The target is the repressor of arsenical resistance from Lactobacillales.

Target sequence: MKTVELFEPAMCCATGVCGPSVNPELLMITGAFEAMSKVDGVQATRYNLSNNPDTFSQRADILAAMADDTETNLPITVVDGEIVKQGTYPTLEELGHYTGLVFVPADENKGCCGGSGCC

Starting nanobody sequence: DVQLVESGGGLVQPGGSLRLSCAASGFTDGPRDMGWFRQAPGKEREFIGTINNSASFIVYAVSEKGRFTISRDNSKNTLYLQMNSLRPEDTAVYYCARRKTYSQKMADAYWGQGTLVTVSS

Predicted starting complex, target first:
């Protein structure tokens, strides 16, 4: 069982993907965490300061890592209870290394078959 | 009433390739997440990978080292697994799974009966 926890800055909604302007990084992270949550053997959870303030206050390691600068020190990525990254979101490569998975987003144009000429 | 049927299994030499199909029928609730799993004799079921309902995101177990490719064709309600560079340790019964609802883990999915893949010289 791998546990991946992402502690995020304050947001208008649980994913940060809200309103007319969409942050591409947050969209990718939302897709990756949704995918991880569906895989047996991986438990992936996101917390943010707006919706989950008690979760932050209960974690002494997170409080220490945030210090007084949530803009600079968040987000924080925790794998199996250990902080592995802070200040920036993990990449899909990094998430793959943490979990033993390979994430493949479909930015390659839908329906393309490798080597078959269907592109 | 609903059914998942895997096909394309068989005997293949090491280094060979197979393409498995999983035909879904009787489902009326639109596309759902689907995945491939396998179980070798005497081993626990092993996750291979999942693909989401729109085929916009695929997740693989890293152990296959890029040898396996998952795809789907929602117009045919079919899930595919392309397996290349097959090894004797890939010998297993391969299972297709389809999520019942968008919120459930694949372990609680609908499952096919499986198709046997044997990799042997």
């Amino acid at each position: 069982m791998k546990t991946v926890e992402l502690f995020e800055p304050a947001m208008c909604c649980a994913t940060g993907v809200c309103g007319p302007s969409v942050n591409p990084e947050l969209l990718m992270i939302t897709g990756a965490f949704e995918a991880m949550s569906k895989v047996d053997g991986v438990q992936a959870t996101r917390y943010n300061l707006s919706n989950n303030p008690d979760t932050f206050s209960q974690r002494a390691d997170i409080l220490a890592a945030m210090a007084d600068d949530t803009e600079t020190n968040l987000p924080i990525t925790v794998v199996d209870g250990e902080i592995v990254k802070q200040g920036t979101y993990p990449t899909l490569e990094e998430l793959g290394h943490y979990t033993g998975l390979v994430f493949v987003p479909a930015d390659e144009n839908k329906g393309c078959c490798g080597g078959s000429g269907c592109c | 009433d609903v059914q998942l049927v895997e096909s394309g299994g068989g005997l293949v030499q090491p280094g060979g390739s197979l393409r498995l199909s999983c035909a879904a029928s009787g489902f009326t609730d639109g596309p759902r997440d689907m995945g491939w799993f396998r179980q070798a004799p005497g081993k626990e079921r092993e996750f291979i990978g999942t693909i989401n309902n729109s085929a916009s995101f695929i997740v693989y177990a890293v152990s296959e080292k890029g040898r396996f490719t998952i795809s789907r064709d929602n117009s045919k309600n079919t899930l595919y697994l392309q397996m290349n560079s097959l090894r004797p340790e890939d010998t297993a019964v391969y299972y297709c799974a389809r999520r019942k609802t968008y919120s459930q883990k694949m372990a609680d999915a609908y499952w096919g009966q499986g198709t046997l893949v044997t990799v042997s010289s």

All structures and binding outcomes here are predictions from computed target–binder complexes, not measurements.

## Positions 33, 58 and 105

What happens when the binder has serine in place of Asp33 in CDR1, valine in place of Ile58 in CDR2 and isoleucine in place of Lys105 in CDR3?

Prediction: The modelled interface deteriorates, and the starting sequence remains the working design. The variant cannot be placed reliably on the target. It removes the side chains that formed a salt bridge with target Lys38 (Asp33) and a hydrogen bond to the backbone of target Ser37 (Lys105), which plausibly contributes.

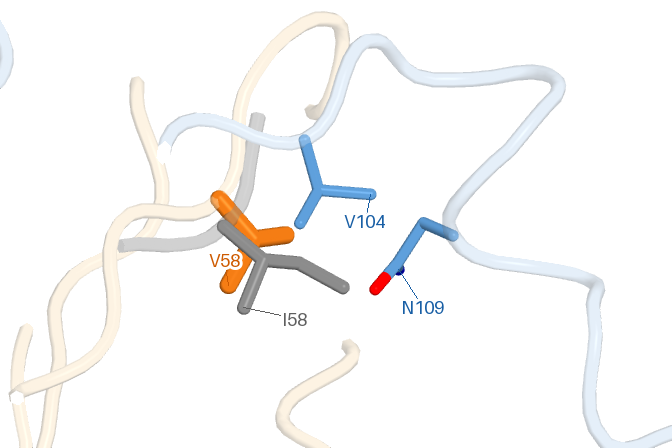
Valine in place of Ile58 near target Val104 and Asn109, with the old side chain gray, the new one orange and target residues blue. Throughout, dashed lines are the polar contacts of just the one model drawn; the text follows the consensus of the predictions, so the two can differ.

## Tryptophan at 105

How does the binder fare with tryptophan in place of Lys105 alone?

Prediction: Predicted binding is stronger, and this becomes the working design. Lysine hydrogen-bonded to the backbone of target Ser37. Tryptophan bonds to the backbone of target Lys38 instead, lies against Asp40 and bonds to it through its own backbone. Binder Arg99 and Met106 also gain hydrogen bonds, suggesting that CDR3 settles differently around the large ring.

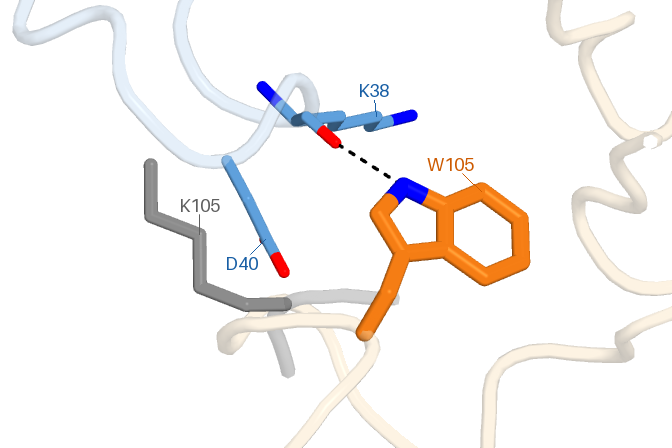
Tryptophan in place of Lys105 beside target Lys38 and Asp40, with the old binder overlaid on the new pose.

## Positions 57 and 59

What about leucine in place of Phe57 and tryptophan in place of Val59, both in CDR2?

Prediction: The modelled interaction gets far weaker, and neither substitution is kept. Phe57 covered a largely nonpolar target patch including Gly31, Ala32, Leu92 and Phe103, while Val59 touched target Leu101 and Phe103. Tryptophan may be too bulky for that spot, but with no dependable pose and both positions changed, the cause is uncertain.

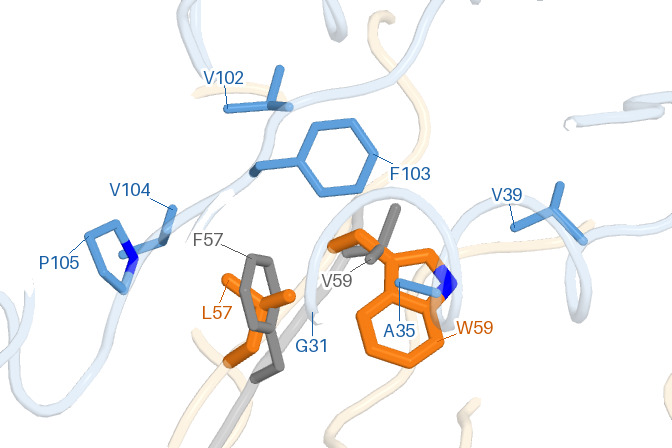
Leucine in place of Phe57 and tryptophan in place of Val59, near target Gly31, Ala35 and Phe103.

## Leucine at 99

What does leucine in place of Arg99 do in CDR3?

Prediction: Predicted affinity increases, so Leu99 is carried forward. Leucine still rests against target Lys38, although arginine's hydrogen bond to that backbone disappears, as do the hydrogen bonds of binder Trp105. In exchange, binder Gln104 and Trp105 pack against Lys38, and Met106 against target Asp40. A neutral, greasy side chain may suit the lysine's hydrocarbon stem better than another positive charge does.

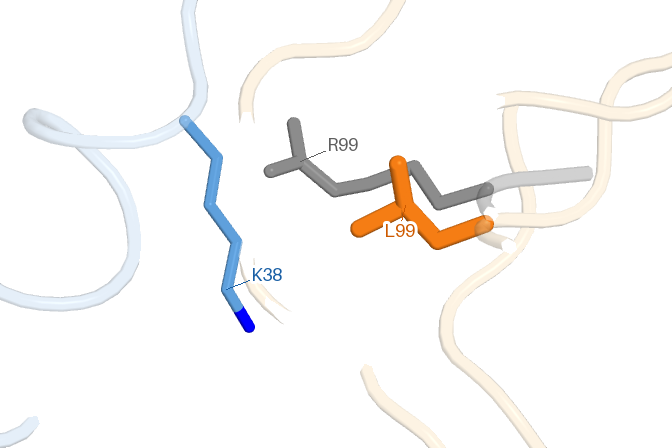
Leucine in place of Arg99, next to target Lys38.

## Threonine at 57

Back in CDR2, what follows from threonine in place of Phe57?

Prediction: This is predicted to impair binding severely, and Phe57 stays. Its ring lay against target Gly31, Ala32, Phe103 and Pro105, whereas the variant finds no convincing position. Threonine is short, polar and branched close to the backbone, so it probably covers this nonpolar surface poorly.

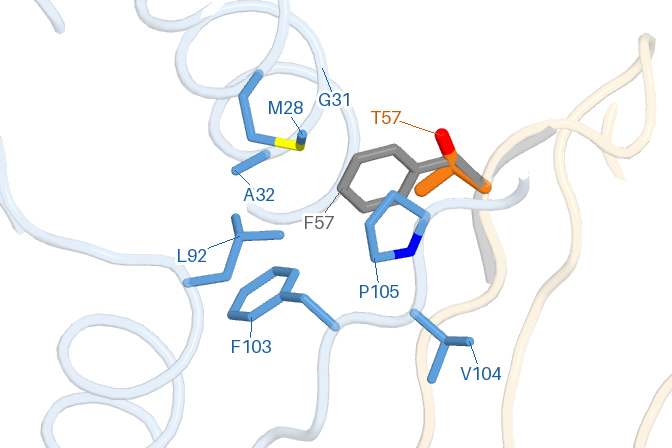
Threonine in place of Phe57, overlaid on the earlier pose near target Gly31, Ala32, Phe103 and Pro105.

## Positions 57 and 104

Suppose the binder has isoleucine in place of Phe57 and, in CDR3, methionine in place of Gln104. Which way does it go?

Prediction: Predicted binding is weaker, and the working design stands. Isoleucine keeps much of the ring's packing, trading target Pro105 for Leu92. Methionine touches target Asp40 but gives up glutamine's hydrogen bond to the Ser37 backbone and its contact with Lys38. Either substitution could be responsible.

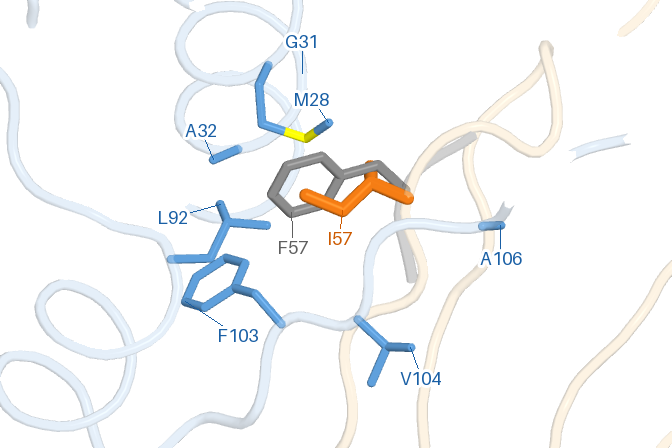
Isoleucine in place of Phe57 near target Gly31, Ala32, Leu92 and Phe103, with the old binder overlaid on the new pose.

## Tyrosine at 57

And tyrosine in place of Phe57, which adds a hydroxyl to the ring?

Prediction: Predicted affinity decreases, so tyrosine is dropped. It touches the same target residues as phenylalanine, plus Ala35, so the contacts alone do not explain the loss. One possibility is that the hydroxyl sheds water at a nonpolar surface without gaining a bonding partner.

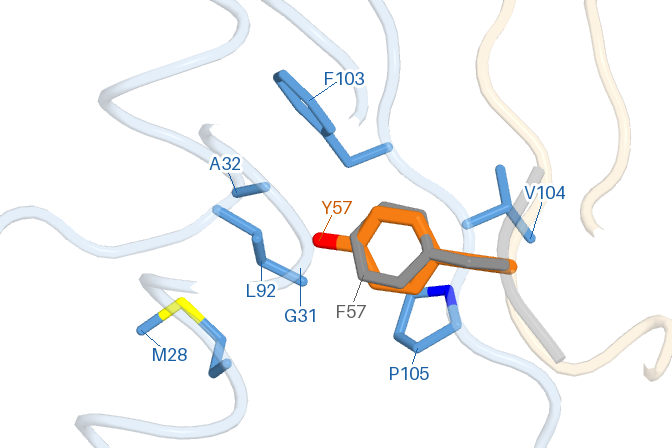
Tyrosine in place of Phe57, near target Gly31, Ala32, Phe103 and Pro105.

## Positions 33 and 99

What is the effect of tryptophan in place of both Asp33 and Leu99?

Prediction: Predicted binding is about the same, and the working design is retained. Trp33 exchanges the salt bridge with target Lys38 for packing against Glu34, Ala35 and Lys38, while Trp99 touches Lys38 as leucine did. Binder Arg45 gains a salt bridge with target Asp40, but binder Gln104, Trp105 and Met106 lose packing. Gains and losses appear to cancel.

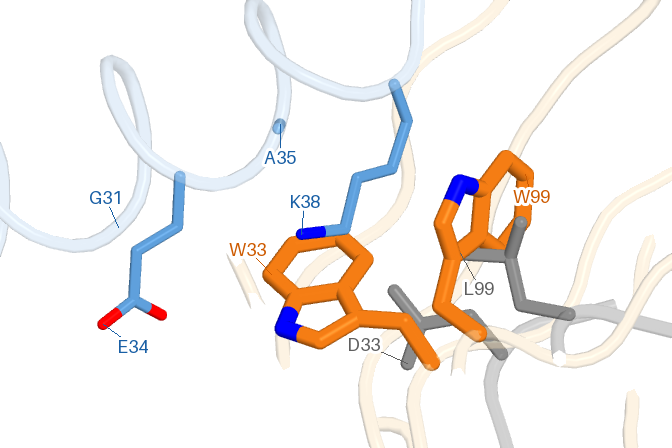
Tryptophan in place of Asp33 and of Leu99, near target Gly31, Glu34, Ala35 and Lys38.

## Positions 58, 59 and 105

How does a variant do with threonine in place of Ile58, tryptophan in place of Val59 and arginine in place of Trp105?

Prediction: The modelled interface deteriorates sharply, and nothing is kept. Ile58 paired its backbone with target Val104, Val59 met target Leu101 and Phe103, and Trp105 lay against target Lys38. No trustworthy complex emerges to show new contacts. The recurrence of Trp59 in a large loss raises suspicion, without proving it responsible.

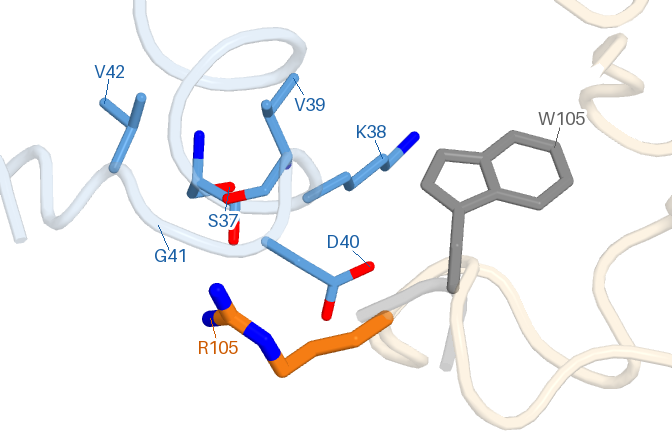
Arginine in place of Trp105, overlaid on the earlier pose near target Ser37, Lys38 and Asp40.

## Positions 57 and 58

What if CDR2 carries valine in place of Phe57 and glutamate in place of Ile58?

Prediction: Predicted binding is far weaker, and the pair is discarded. The binder's placement becomes uncertain. Valine may be too short for the patch that phenylalanine covered. Glutamate favors an extended strand less than isoleucine does, which could unsettle the backbone pairing with target Val104.

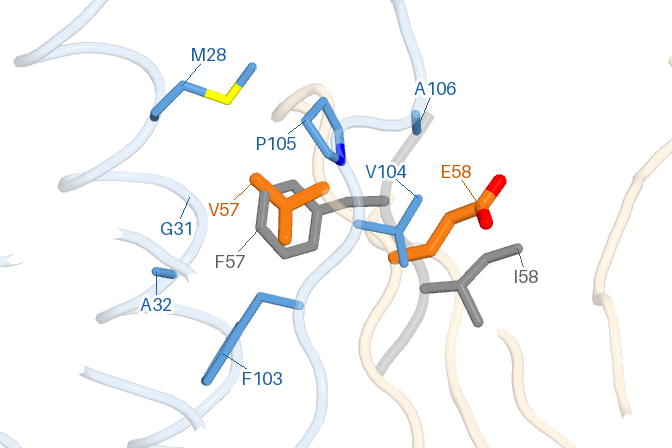
Valine in place of Phe57 and glutamate in place of Ile58, near target Ala32, Phe103 and Val104.

## Tyrosine at 104

How does CDR3 respond to tyrosine in place of Gln104?

Prediction: The modelled interaction gets weaker, so Gln104 remains. Glutamine hydrogen-bonded to the backbone of target Ser37 and packed against Lys38, while tyrosine only leans on Ser37. Methionine lost the same contacts, suggesting that a flexible amide suits this end of the target helix in the current design.

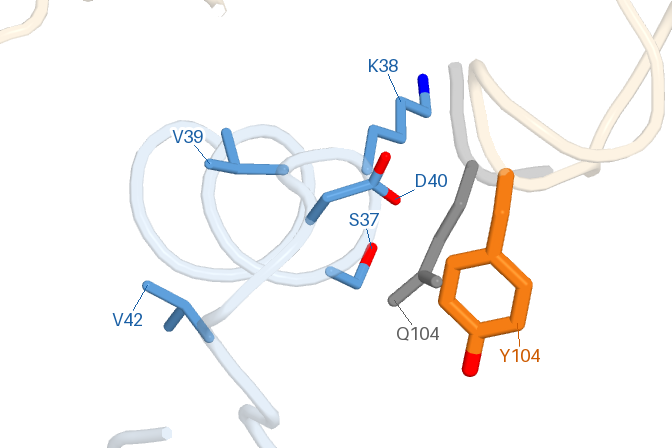
Tyrosine in place of Gln104, near target Ser37, Lys38 and Asp40.

## Positions 56, 57 and 59

What comes of phenylalanine in place of Ser56, valine in place of Phe57 and tryptophan in place of Val59?

Prediction: Predicted affinity decreases greatly, leaving the working design unchanged. Ser56 made a backbone hydrogen bond with target Ala106, and Phe57 and Val59 both touched target Phe103. The variant has no credible docked arrangement. Redistributing bulk along CDR2 may spoil its fit, though the individual effects cannot be separated.

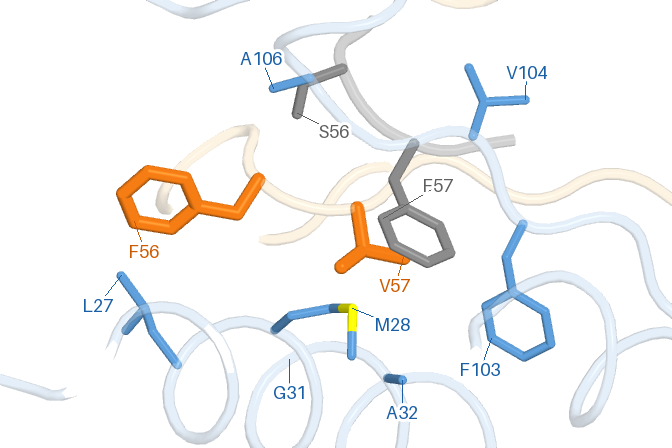
Valine in place of Phe57 and phenylalanine in place of Ser56, near target Gly31, Phe103 and Ala106.

## Positions 105 and 106

Where do asparagine in place of Trp105 and histidine in place of Met106 leave the design?

Prediction: Together they are predicted to impair binding, and both are set aside. Met106 packed against target Asp40 and bonded to it through its backbone; histidine hydrogen-bonds to Asp40 and the Lys38 backbone. However, Asn105 makes no lasting contact where tryptophan met Lys38, and binder Gln104 loses its packing there. The new bonds apparently do not compensate.

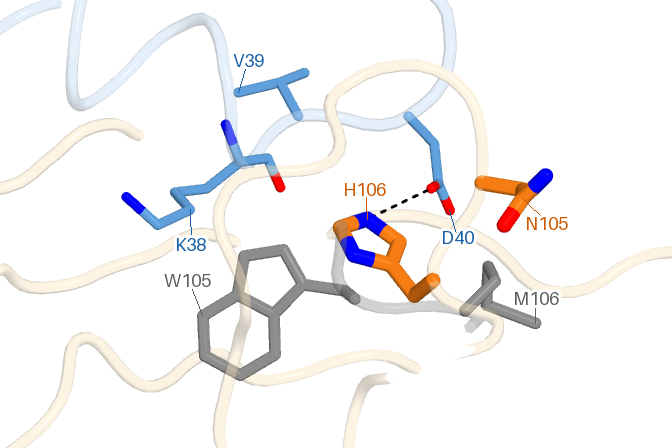
Histidine in place of Met106 and asparagine in place of Trp105, near target Lys38, Val39 and Asp40.

## Aspartate at 105

What about a negative charge, with aspartate in place of Trp105?

Prediction: The modelled interface deteriorates, and Trp105 is retained. Aspartate forms no persistent contact, even with target Lys38, which tryptophan touched. Binder Leu99 and Gln104 also lose their packing on Lys38. Gains elsewhere, including a salt bridge from binder Arg45 to target Asp40, seem insufficient. Like asparagine, aspartate may be too short to reach the target.

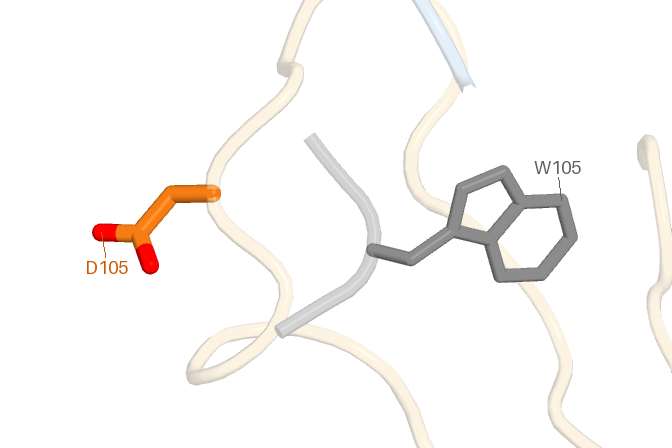
Aspartate in place of Trp105, with the old binder overlaid on the new pose and no target residue near enough to draw.

## Positions 57 and 102

What happens with leucine in place of Phe57 and, in CDR3, proline in place of Tyr102?

Prediction: The pair is predicted to improve binding, and both enter the working design. The contacts offer little explanation: Leu57 retains only target Phe103 from the ring's patch, and proline, like tyrosine, merely grazes target Lys38. Proline might stiffen CDR3 in a useful shape, but neither substitution is isolated. Leucine's acceptance here does point toward Trp59 as the problem in their earlier pairing.

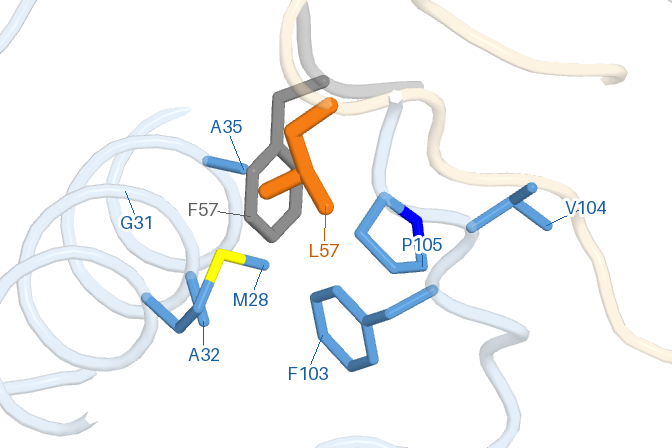
Leucine in place of Phe57, near target Gly31, Ala32, Phe103 and Pro105.

## Positions 58, 59 and 105 revisited

How does the binder fare with valine in place of Ile58, leucine in place of Val59 and lysine in place of Trp105?

Prediction: The modelled interaction gets stronger, and all three are carried forward. Val58 keeps the backbone pairing with target Val104 and adds contact with Asn109, to which binder Tyr60 and Ile70 now hydrogen-bond. Leu59 keeps target Phe103 and trades Leu101 for Ala35 and Met36, spanning strand and helix.

Trp105 had come to only brush target Lys38 and Asp40. Lysine packs along them and hydrogen-bonds to the backbones of target Ser37, Val39 and Val42, whose carbonyl oxygens suit its charged tip. Since tryptophan earlier outranked lysine, the preference may depend on the surrounding design, or the CDR2 substitutions may supply the gain.

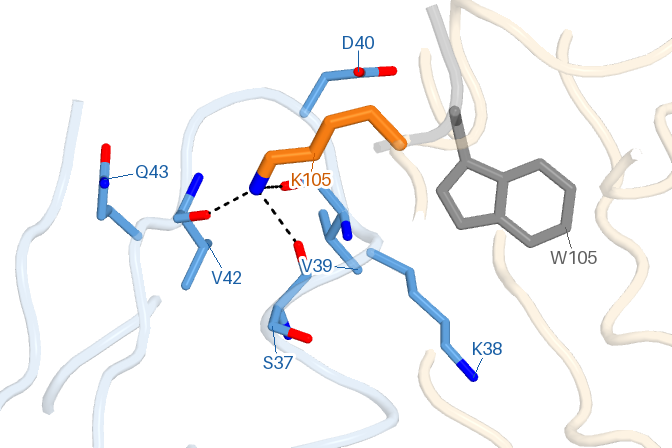
Lysine in place of Trp105 near target Ser37, Val39, Asp40 and Val42, with the old binder overlaid on the new pose.

## Tryptophan at 59

What does tryptophan in place of Leu59 do on its own?

Prediction: Predicted binding is weaker, so Leu59 stays. Tryptophan still meets target Ala35 and Phe103 but loses Met36. Binder Phe47 also loses contact with target Val39 and Leu101, and Leu57 with target Val104. The large ring probably holds its neighbors away from the surface, consistent with the losses in every other Trp59 variant.

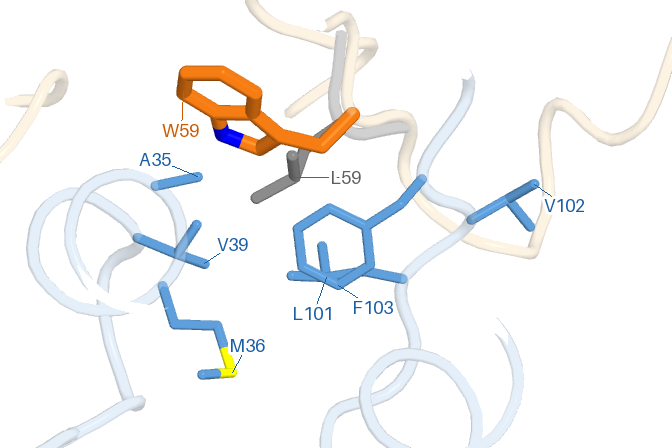
Tryptophan in place of Leu59, near target Ala35, Met36, Val39, Leu101 and Phe103.

## The design and its target

The best design overall has leucine in place of Phe57, valine in place of Ile58, leucine in place of both Val59 and Arg99, and proline in place of Tyr102, with position 105 back at lysine. Its predicted binding is far stronger than that of the start, and its interface is modelled with confidence.

Final sequence: DVQLVESGGGLVQPGGSLRLSCAASGFTDGPRDMGWFRQAPGKEREFIGTINNSASLVLYAVSEKGRFTISRDNSKNTLYLQMNSLRPEDTAVYYCARLKTPSQKMADAYWGQGTLVTVSS

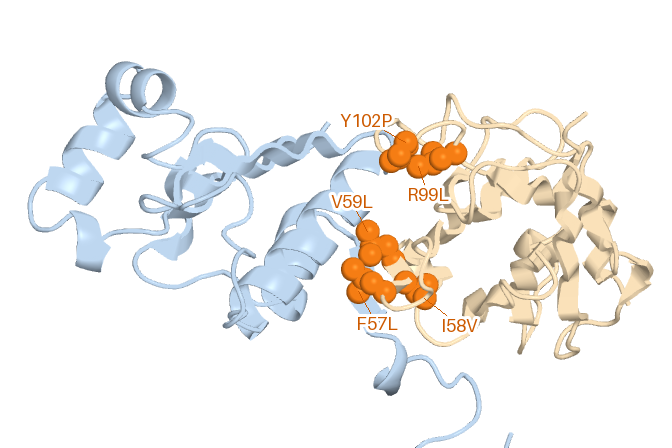
The whole final complex, with the target pale blue, the binder pale orange and side chains that differ from the start as orange spheres.

The predictions favor a binder that runs alongside the target's strand, pairing the backbones of binder residues 56, 58, 60 and 62 with target Ala106, Val104, Val102 and Gly100, respectively. Strand-forming valine or isoleucine fits at 58. Nonpolar packing accompanies this pairing: binder Phe47 meets target Val39 and Leu101, while leucine or phenylalanine at 57 and a medium aliphatic residue such as leucine at 59 meet target Phe103.

Around target Lys38, they favor leucine over arginine at binder position 99. Binder Asp33 supplies a salt bridge, although tryptophans at 33 and 99 together do about as well. Position 105 suits a long hydrogen-bond donor, lysine or tryptophan depending on context, while the backbones of binder Pro102, Met106 and Ala107 bond to target Lys38 or Asp40.

The predictions disfavor threonine or tyrosine at binder position 57, tryptophan at 59, tyrosine at 104 and aspartate at 105. Valine or isoleucine at 57 and asparagine at 105 also warrant caution, though they appear only alongside other substitutions.